Student: The target is a halobacterial output domain-containing protein from Halobacteria, possibly just one domain of it, and the binder is an antibody Fv.

Target: MNAPAPTRTHDPISVRVVTAVAEAAGTDPIDLEPPLYHSVDPEALDRLLCTGLDGQIRFEYRGYTVTVQGDGTVSVDGVTDTDSQ

Starting design: VH: QVQLQESGPGLVKPSETLSLTCTVSGGSIKILRYHWGWIRQPPGKGLEWIGSINIYVRPNYNPSLKSRVTISVDTSKNQFSLKMNSMTAADTAVYYCARAEFPYDSDNPYNLYYYFDYWGQGTLVTVSS VL: QSALTQPPSVSGAPGQRVAISCTGSSANIDASDGFHWYQQLPRTAPKLLIYGNSKRPSGVPDRFSGSQSGTSASLVITGLQPEDEADYFCQSYDPSLRQTVFGTGTKVTVL

Folding the sequences together gives this model.
Amino acid sequence: MNAPAPTRTHDPISVRVVTAVAEAAGTDPIDLEPPLYHSVDPEALDRLLCTGLDGQIRFEYRGYTVTVQGDGTVSVDGVTDTDSQ
Amino acid sequence: QVQLQESGPGLVKPSETLSLTCTVSGGSIKILRYHWGWIRQPPGKGLEWIGSINIYVRPNYNPSLKSRVTISVDTSKNQFSLKMNSMTAADTAVYYCARAEFPYDSDNPYNLYYYFDYWGQGTLVTVSS
Amino acid sequence: QSALTQPPSVSGAPGQRVAISCTGSSANIDASDGFHWYQQLPRTAPKLLIYGNSKRPSGVPDRFSGSQSGTSASLVITGLQPEDEADYFCQSYDPSLRQTVFGTGTKVTVL
């Protein structure tokens, strides 16, 4: 908001997953426990999708089913996030 | 504008533990895409990355230091900290905290870049008996 | 183990062009992660100078430019000025070790 920082058009997939799960849980992302890396390797997830995966990745986090499509679309229990691009 | 400031002791005895804190102002440590790092520079020498942390991803440490380094975050104080055990004279250095973009490329969003855009002023830590 | 090698020093007269190389091990540095450069004026903290191989943050003069080829990068300073006398560090990331790697550093002397 005070930002000299540039406008971000894309967050890493791992950040978008945490944000989407927090929204589904009705909580602030900072309050999510346990951290994402207890369920999946976040950097491996981010790098894998850089290679243009044909398919999807699916895993459980905090009791939610998270699906990440090859095009970067993130969904939590079937609800697509708003920052899939 | 984001500002980072290191605080902690300037003198540590050999074999003791260094504890440093970086206070972030003008911005929030809770922003998920940023990583928070510690870098050191022995007098007259180059920069050595110690480690970085993001509260949702995973702390990463320089493999040569990993066995004695812990980086942690206190979101209530907007701070992150460095603890380094078993200090020796070789650990005498200026210690910097810094913020990293992770990952960001507005022109190619699938490139992963880790660069440090804001740095603290640094604090000299001397290890001496 | 990952390393980025730079010449220890380069020098030039005011107005001249200097170039600083940064060479990484091809086994450990993924060129797709880009190279970044920092200027460190005497007794100050490093300051981001170039990111993503060639991009300049706001406030960095266009006489500083960067480029990348394979596992190597280059920083070029044209129109060299006395205030450019500083240490310059390149930096990249080794994804296999998940390690940030700084170059060995180059002292630029303005004659």
């Amino acid at each position: 908001m005070n930002a000299p920082a540039p406008t971000r058009t894309h967050d890493p997939i791992s950040v978008r997953v945490v944000t989407a799960v927090a929204e589904a849980a009705g909580t602030d992302p900072i309050d999510l426990e346990p951290p994402l890396y207890h369920s999946v390797d976040p950097e491996a997830l981010d790098r894998l999708l850089c290679t243009g995966l044909d398919g999807q990745i699916r895993f459980e986090y905090r009791g939610y089913t998270v699906t990440v499509q090859g095009d970067g679309t993130v969904s939590v229990d079937g609800v697509t996030d708003t920052d899939s691009q | 504008q984001v500002q980072l400031q290191e605080s902690g002791p300037g003198l540590v005895k050999p074999s003791e533990t260094l504890s440093l804190t970086c206070t972030v102002s003008g911005g929030s440590i809770k922003i998920l895409r940023y990583h928070w790092g510690w870098i050191r520079q022995p007098p007259g020498k180059g920069l050595e990355w110690i480690g970085s942390i993001n509260i949702y991803v995973r702390p990463n440490y320089n493999p040569s230091l990993k066995s004695r380094v812990t980086i942690s975050v206190d979101t209530s104080k907007n701070q992150f900290s460095l603890k380094m055990n078993s200090m020796t004279a070789a650990d005498t250095a200026v210690y910097y905290c810094a913020r990293a973009e992770f990952p960001y490329d507005s022109d190619n969003p699938y490139n992963l870049y880790y660069y440090f855009d804001y740095w603290g002023q640094g604090t000299l830590v001397t290890v001496s008996s | 183990q990952s390393a980025l090698t730079q010449p220890p020093s380069v020098s030039g007269a005011p107005g001249q062009r200097v170039a600083i190389s940064c060479t990484g091990s091809s086994a450990n540095i993924d060129a797709s992660d880009g190279f970044h450069w920092y200027q460190q004026l005497p007794r100050t903290a490093p300051k981001l100078l170039i990111y993503g191989n060639s991009k300049r943050p706001s406030g960095v003069p266009d006489r500083f430019s960067g480029s990348q080829s394979g596992t190597s990068a280059s920083l070029v300073i044209t129109g060299l000025q006395p205030e450019d006398e500083a240490d310059y560090f390149c930096q990249s990331y080794d994804p296999s070790l998940r390690q940030t790697v700084f170059g060995t550093g180059t002292k630029v002397t303005v004659l």

Where is the site?

Tutor: It spans helical residues such as V15, I30, Y37, E43 and R47, and loop residues such as H10, P12 and D41. Numbering runs sequentially along each chain, including VH and VL. All structures and changes in binding here are predictions, not measurements.

Student: VH Y56 packs against target P29 and I30 and hydrogen-bonds to their backbone. Is the VH Y56→K mutant predicted to be the better binder?

Tutor: No, predicted worse, with no reliable pose. Lysine probably cannot replace a broad ring against these nonpolar residues.

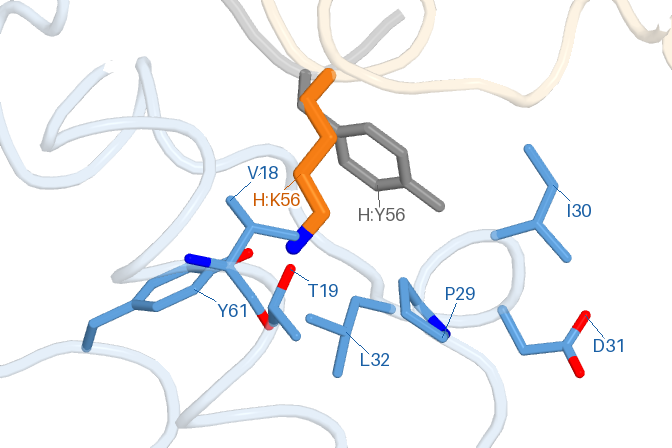
VH Y56→K on the earlier pose near target P29 and I30, with the old side chain gray, the new one orange and target residues blue. Only one of the repeated predictions is pictured each time, with dashes for its possible hydrogen bonds; some don't hold up in repeat predictions, and the text doesn't count them.

Student: VH L112 lies against target R47 and C50, while VL R98 forms salt bridges with D41 and E43. Does VH L112→Q + VL R98→Y strengthen binding?

Tutor: No, predicted binding weakens, and the pose is uncertain. Losing either the nonpolar packing or the charge pairing could be responsible.

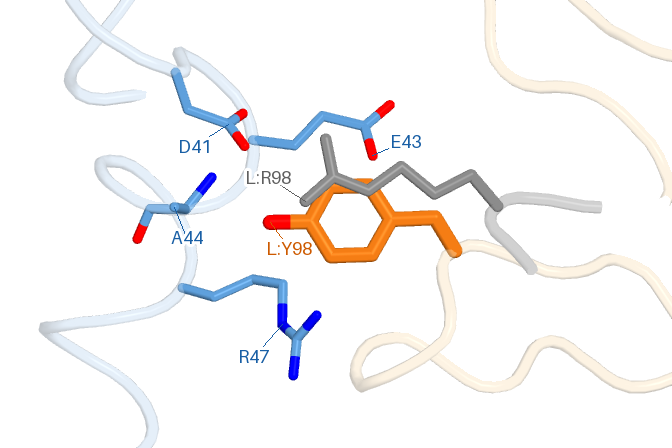
VL R98→Y near target D41 and E43.

Student: I only have budget for improvements. VH K30 touches target I30. Does VH K30→E qualify?

Tutor: It doesn't; predicted binding falls, with no dependable pose. Target D28 is nearby and may repel the glutamate.

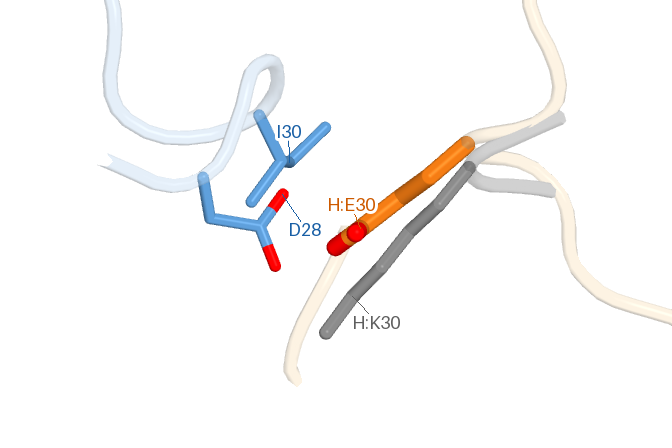
VH K30→E on the earlier pose near target D28 and I30.

Student: VH Y110 rests on target C50. What is your verdict on VH Y110→R?

Tutor: Neutral; predicted binding is about flat, so the baseline stays. Arginine still packs against C50, suggesting this contact needs no ring.

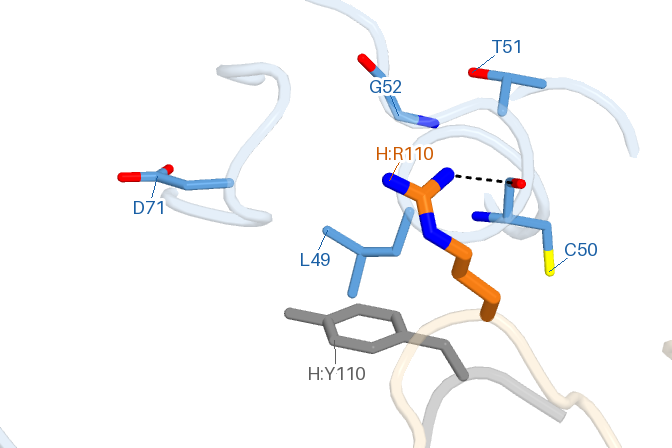
VH Y110→R near target L49 and C50.

Student: VH V57 touches target P42, and VL Y93 hydrogen-bonds to E43. Does VH V57→I + VL Y93→R give the target a stronger partner?

Tutor: Yes, a stronger one is predicted, and it becomes the baseline. Isoleucine keeps the P42 contact, while arginine forms a salt bridge with E43, despite sitting near the like-charged R47. VH Y104 also gains contacts with target H10 and D11. The charge pair plausibly helps, but neither substitution can take sole credit.

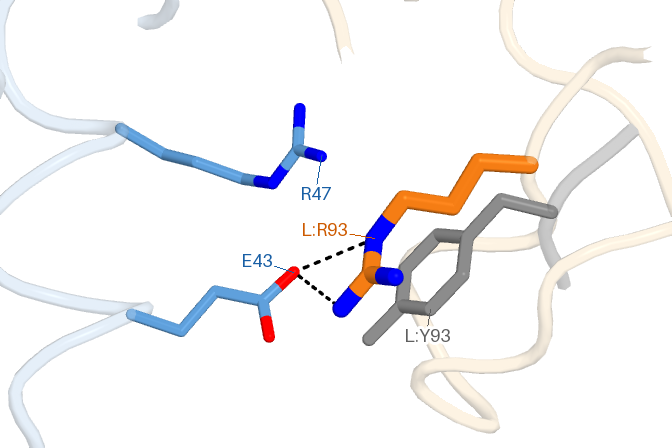
VL Y93→R near target E43 and R47.

Student: VH I57 now sits on target P42, and VH N111 grazes C50. Is VH I57→V + VH N111→P predicted to bind better?

Tutor: No, predicted far worse, with no trustworthy pose. The starting design accommodates valine, so I suspect proline distorts CDR-H3, though the pair leaves that unresolved.

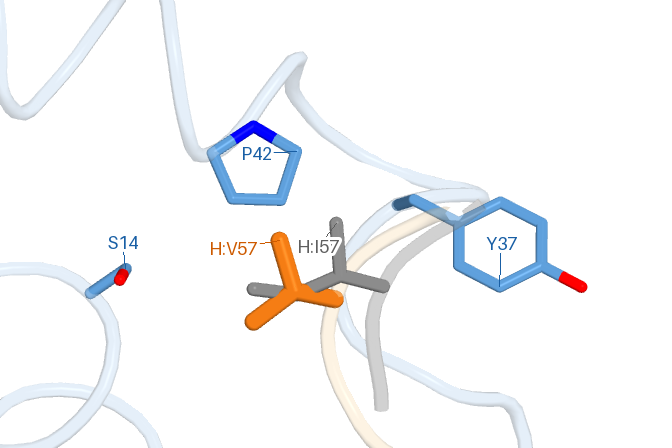
VH I57→V near target S14, Y37 and P42.

Student: VH F102 packs against target P12. Does VH F102→Y strengthen binding?

Tutor: Yes, predicted binding strengthens, and the substitution carries forward. The ring stays on P12, and the residue now also packs against and hydrogen-bonds to D46. The added hydroxyl likely supplies a partner for that carboxylate without sacrificing packing.

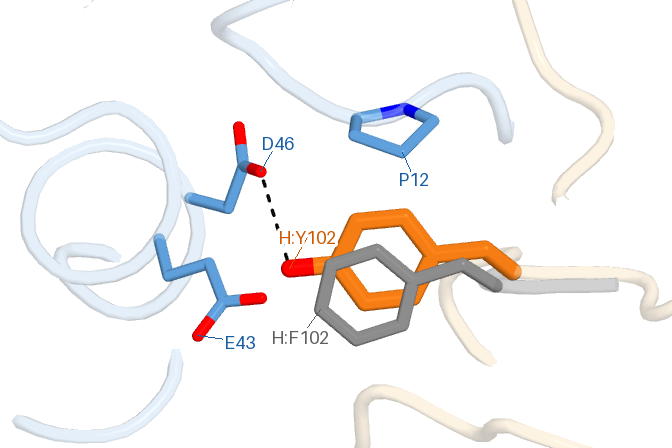
VH F102→Y near target P12 and D46.

Student: VH E101 has no steady target contact, and VL D33 forms a salt bridge with target R47. Does VH E101→P + VL D33→S earn a place in my budget?

Tutor: It doesn't; predicted binding drops sharply, and no convincing pose emerges. Serine gives up the charge pair and proline may bend CDR-H3 unfavourably, but their effects cannot be separated.

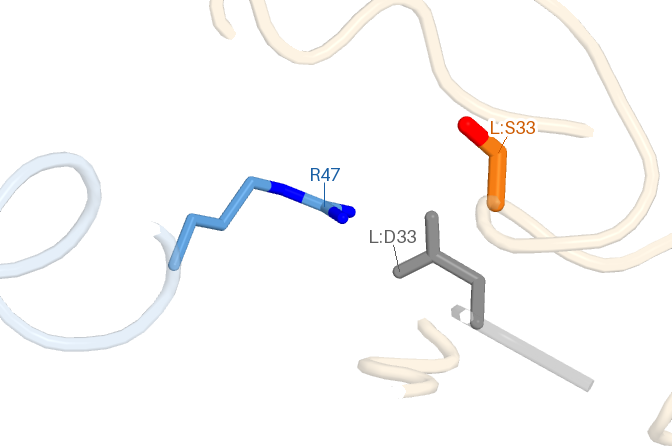
VL D33→S near target R47.

Student: VH Y104 packs against target H10, D11, P12 and L49, and hydrogen-bonds to the backbone of H10, I13 and D46. What about VH Y104→V + VL D33→G, which also changes that partner of R47?

Tutor: Neutral; predicted binding barely moves, and the baseline stands. Valine keeps only the H10 packing and backbone bond, and glycine makes no lasting contact. New contacts from VH L32 to target V18 and T19, and from VH Y56 to L36, may compensate. The VL D33 salt bridge appears dispensable here.

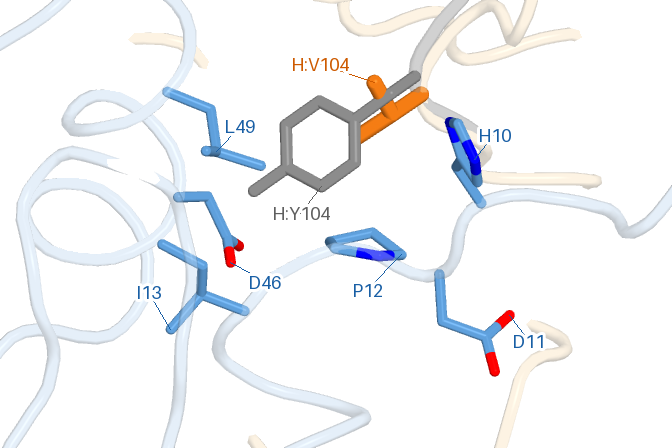
VH Y104→V near target H10, D11, P12 and L49.

Student: VH R58 lies against target Y37, and VH P103 just brushes H10. Does VH R58→F + VH P103→Y make a stronger partner?

Tutor: Yes, predicted stronger, and both join the baseline. Phenylalanine packs against P42, while tyrosine only skims H10 and P12. VH I57 gains target S14 and V15, and VH Y56 forms a backbone bond with L36. Better nonpolar packing by CDR-H2 is a plausible reason, though neither substitution is isolated.

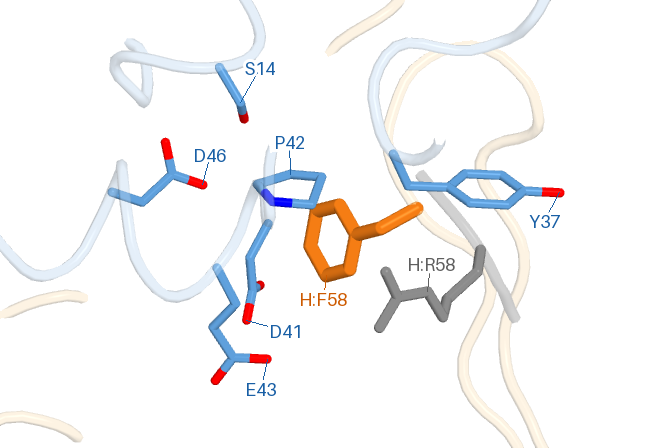
VH R58→F near target Y37 and P42.

Student: VH Y56 now has that bond plus its packing on target P29 and I30, and VH Y110 still touches C50. Is VH Y56→K + VH Y110→R predicted to be better?

Tutor: No, predicted far worse, without a reliable pose. Lysine is the likelier cause, since it hurts on its own earlier, whereas the arginine alone is neutral.

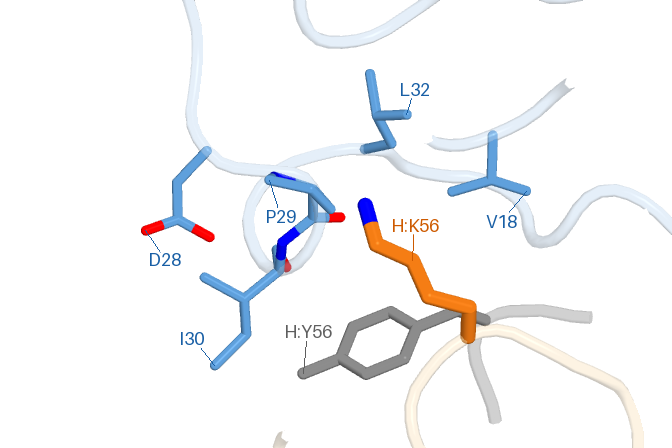
VH Y56→K on the earlier pose near target V18, P29 and I30.

Student: VH P109 grazes target L49, next to VH Y110 on C50. Does VH P109→D + VH Y110→I strengthen binding?

Tutor: No, predicted binding stays about the same, so neither is kept. Aspartate has no steady contact and isoleucine hardly reaches C50. This edge of the interface seems tolerant.

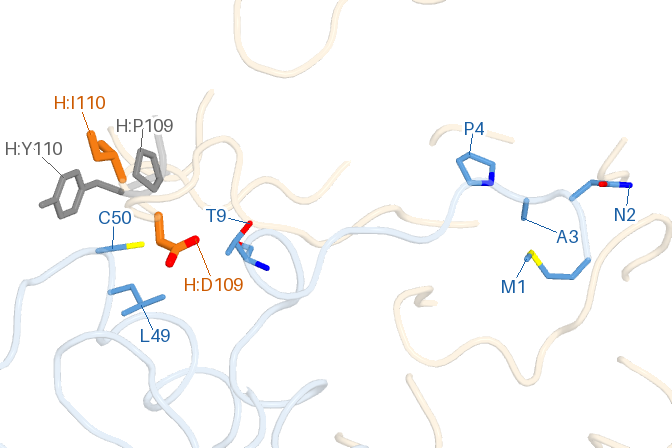
VH P109→D + VH Y110→I near target L49 and C50.

Student: VH L32 packs against target V15, and VL R93 pairs with E43. Does VH L32→A + VL R93→L qualify as an improvement?

Tutor: It doesn't; predicted binding falls steeply. Alanine scarcely reaches V15, and leucine loses the salt bridge, merely brushing R47. The bond from VH Y56 to target L36 also disappears. Reduced packing and lost charge pairing may both contribute.

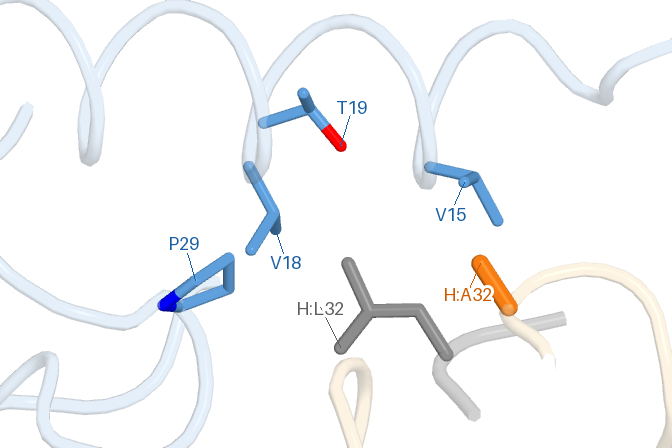
VH L32→A near target V15 and V18.

Student: With VH Y56 still against target P29 and I30 and bonded to L36, how do you judge VH Y56→K alone on this baseline?

Tutor: Unfavourable; predicted binding drops a long way, with no credible pose. Lysine could make the same backbone bond in principle, so the side chain is probably what matters.

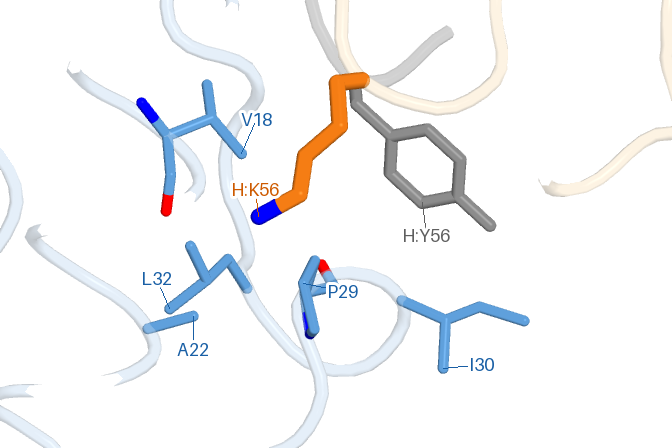
VH Y56→K on the earlier pose near target V18, P29 and I30.

Student: VL D33 retains its salt bridge with target R47. Does VL D33→R give a stronger partner?

Tutor: No, a far weaker one is predicted. The new arginine sits near R47, the pose shifts, and VL D30 and VL S32 lose their bonds to R47 too. Since glycine is tolerated in an earlier pair, repulsion and added bulk explain this better than the missing bridge alone.

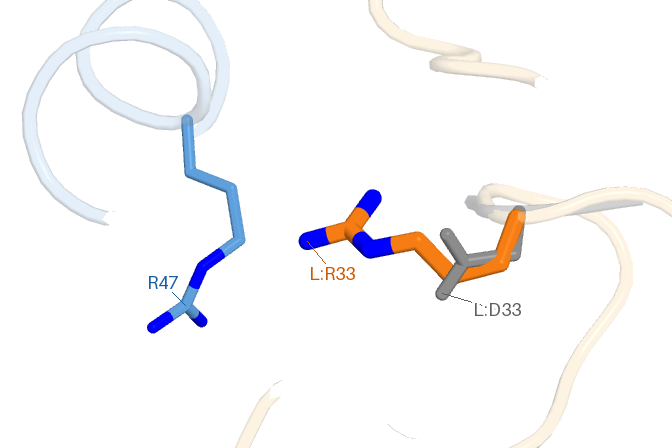
VL D33→R near target R47.

Student: VL D30 also forms a salt bridge with target R47, and VH Y110 rests on C50. Is VH Y110→R + VL D30→G predicted to be the better binder?

Tutor: Yes, predicted better, making it the baseline. Arginine lightly touches target L49 through G52, and glycine has no steady contact. The pose shifts: VH L112 regains R47, and VL R98 gains a salt bridge with E43. Glycine may let the loops settle differently, but the arginine's earlier neutral result comes from another baseline, so the credit stays uncertain.

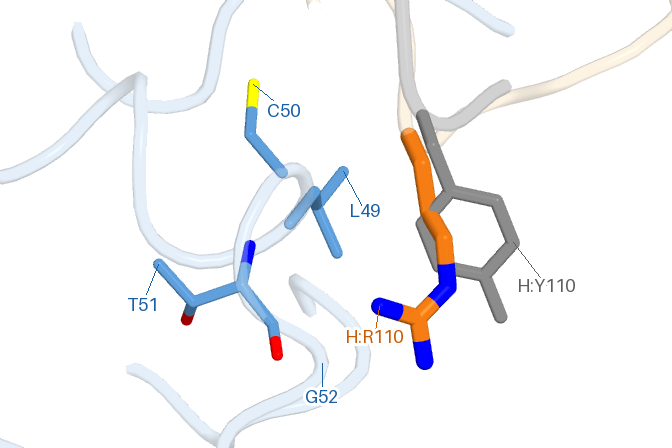
VH Y110→R near target L49, C50, T51 and G52.

Student: In this pose VH Y56 has left target P29 but keeps I30 and the L36 backbone bond. Does VH Y56→K strengthen binding here?

Tutor: No, predicted binding is much weaker, and the pose is again unreliable. Even without P29, this nonpolar spot seems to suit a ring better than a flexible, charged chain.

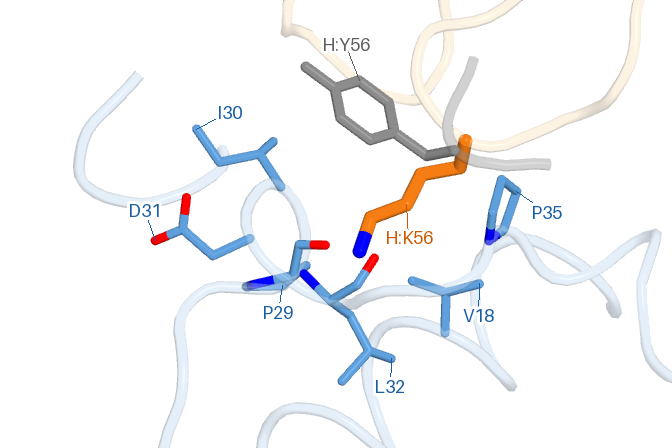
VH Y56→K on the earlier pose near target V18, P29 and I30.

Student: Which design is best overall?

Tutor: The one carrying VH V57→I + R58→F + F102→Y + P103→Y + Y110→R and VL D30→G + Y93→R. It is predicted to bind far better than the start, with a confidently modelled interface.

Final design: VH: QVQLQESGPGLVKPSETLSLTCTVSGGSIKILRYHWGWIRQPPGKGLEWIGSINIYIFPNYNPSLKSRVTISVDTSKNQFSLKMNSMTAADTAVYYCARAEYYYDSDNPRNLYYYFDYWGQGTLVTVSS VL: QSALTQPPSVSGAPGQRVAISCTGSSANIGASDGFHWYQQLPRTAPKLLIYGNSKRPSGVPDRFSGSQSGTSASLVITGLQPEDEADYFCQSRDPSLRQTVFGTGTKVTVL

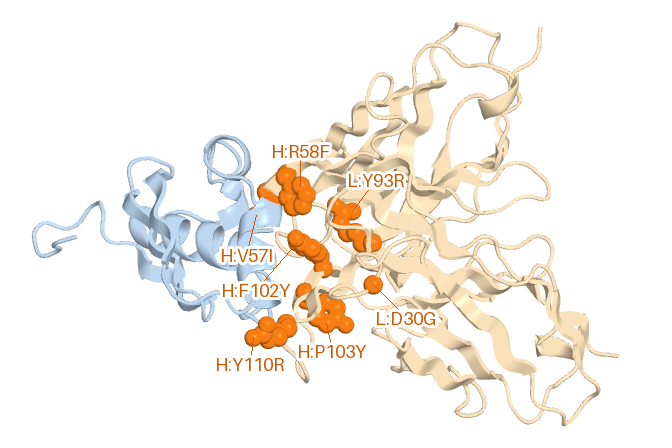
The whole final complex, with the target pale blue, the binder pale orange and side chains that differ from the start as orange spheres.

Student: So what does this target want from a binder?

Tutor: The predictions favour nonpolar packing beside well-matched charges. Tyrosine at VH 56 covers target I30, while leucine at VH 32, isoleucine at VH 57 and phenylalanine at VH 58 together cover V15, V18, Y37 and P42. Tyrosine at VH 102 gives the clearest single gain, packing on P12 and hydrogen-bonding to D46. Arginines at VL 93 and 98 meet the acidic patch of D41 and E43, while VH L112 and VL D33 face R47, although much of this evidence comes from paired substitutions.

VH 110 accepts varied side chains, and VH Y104, despite its extensive contacts, is replaceable in one pairing. The predictions argue against lysine at VH 56, glutamate at VH 30 and arginine at VL 33, and more tentatively against proline at VH 101 or 111.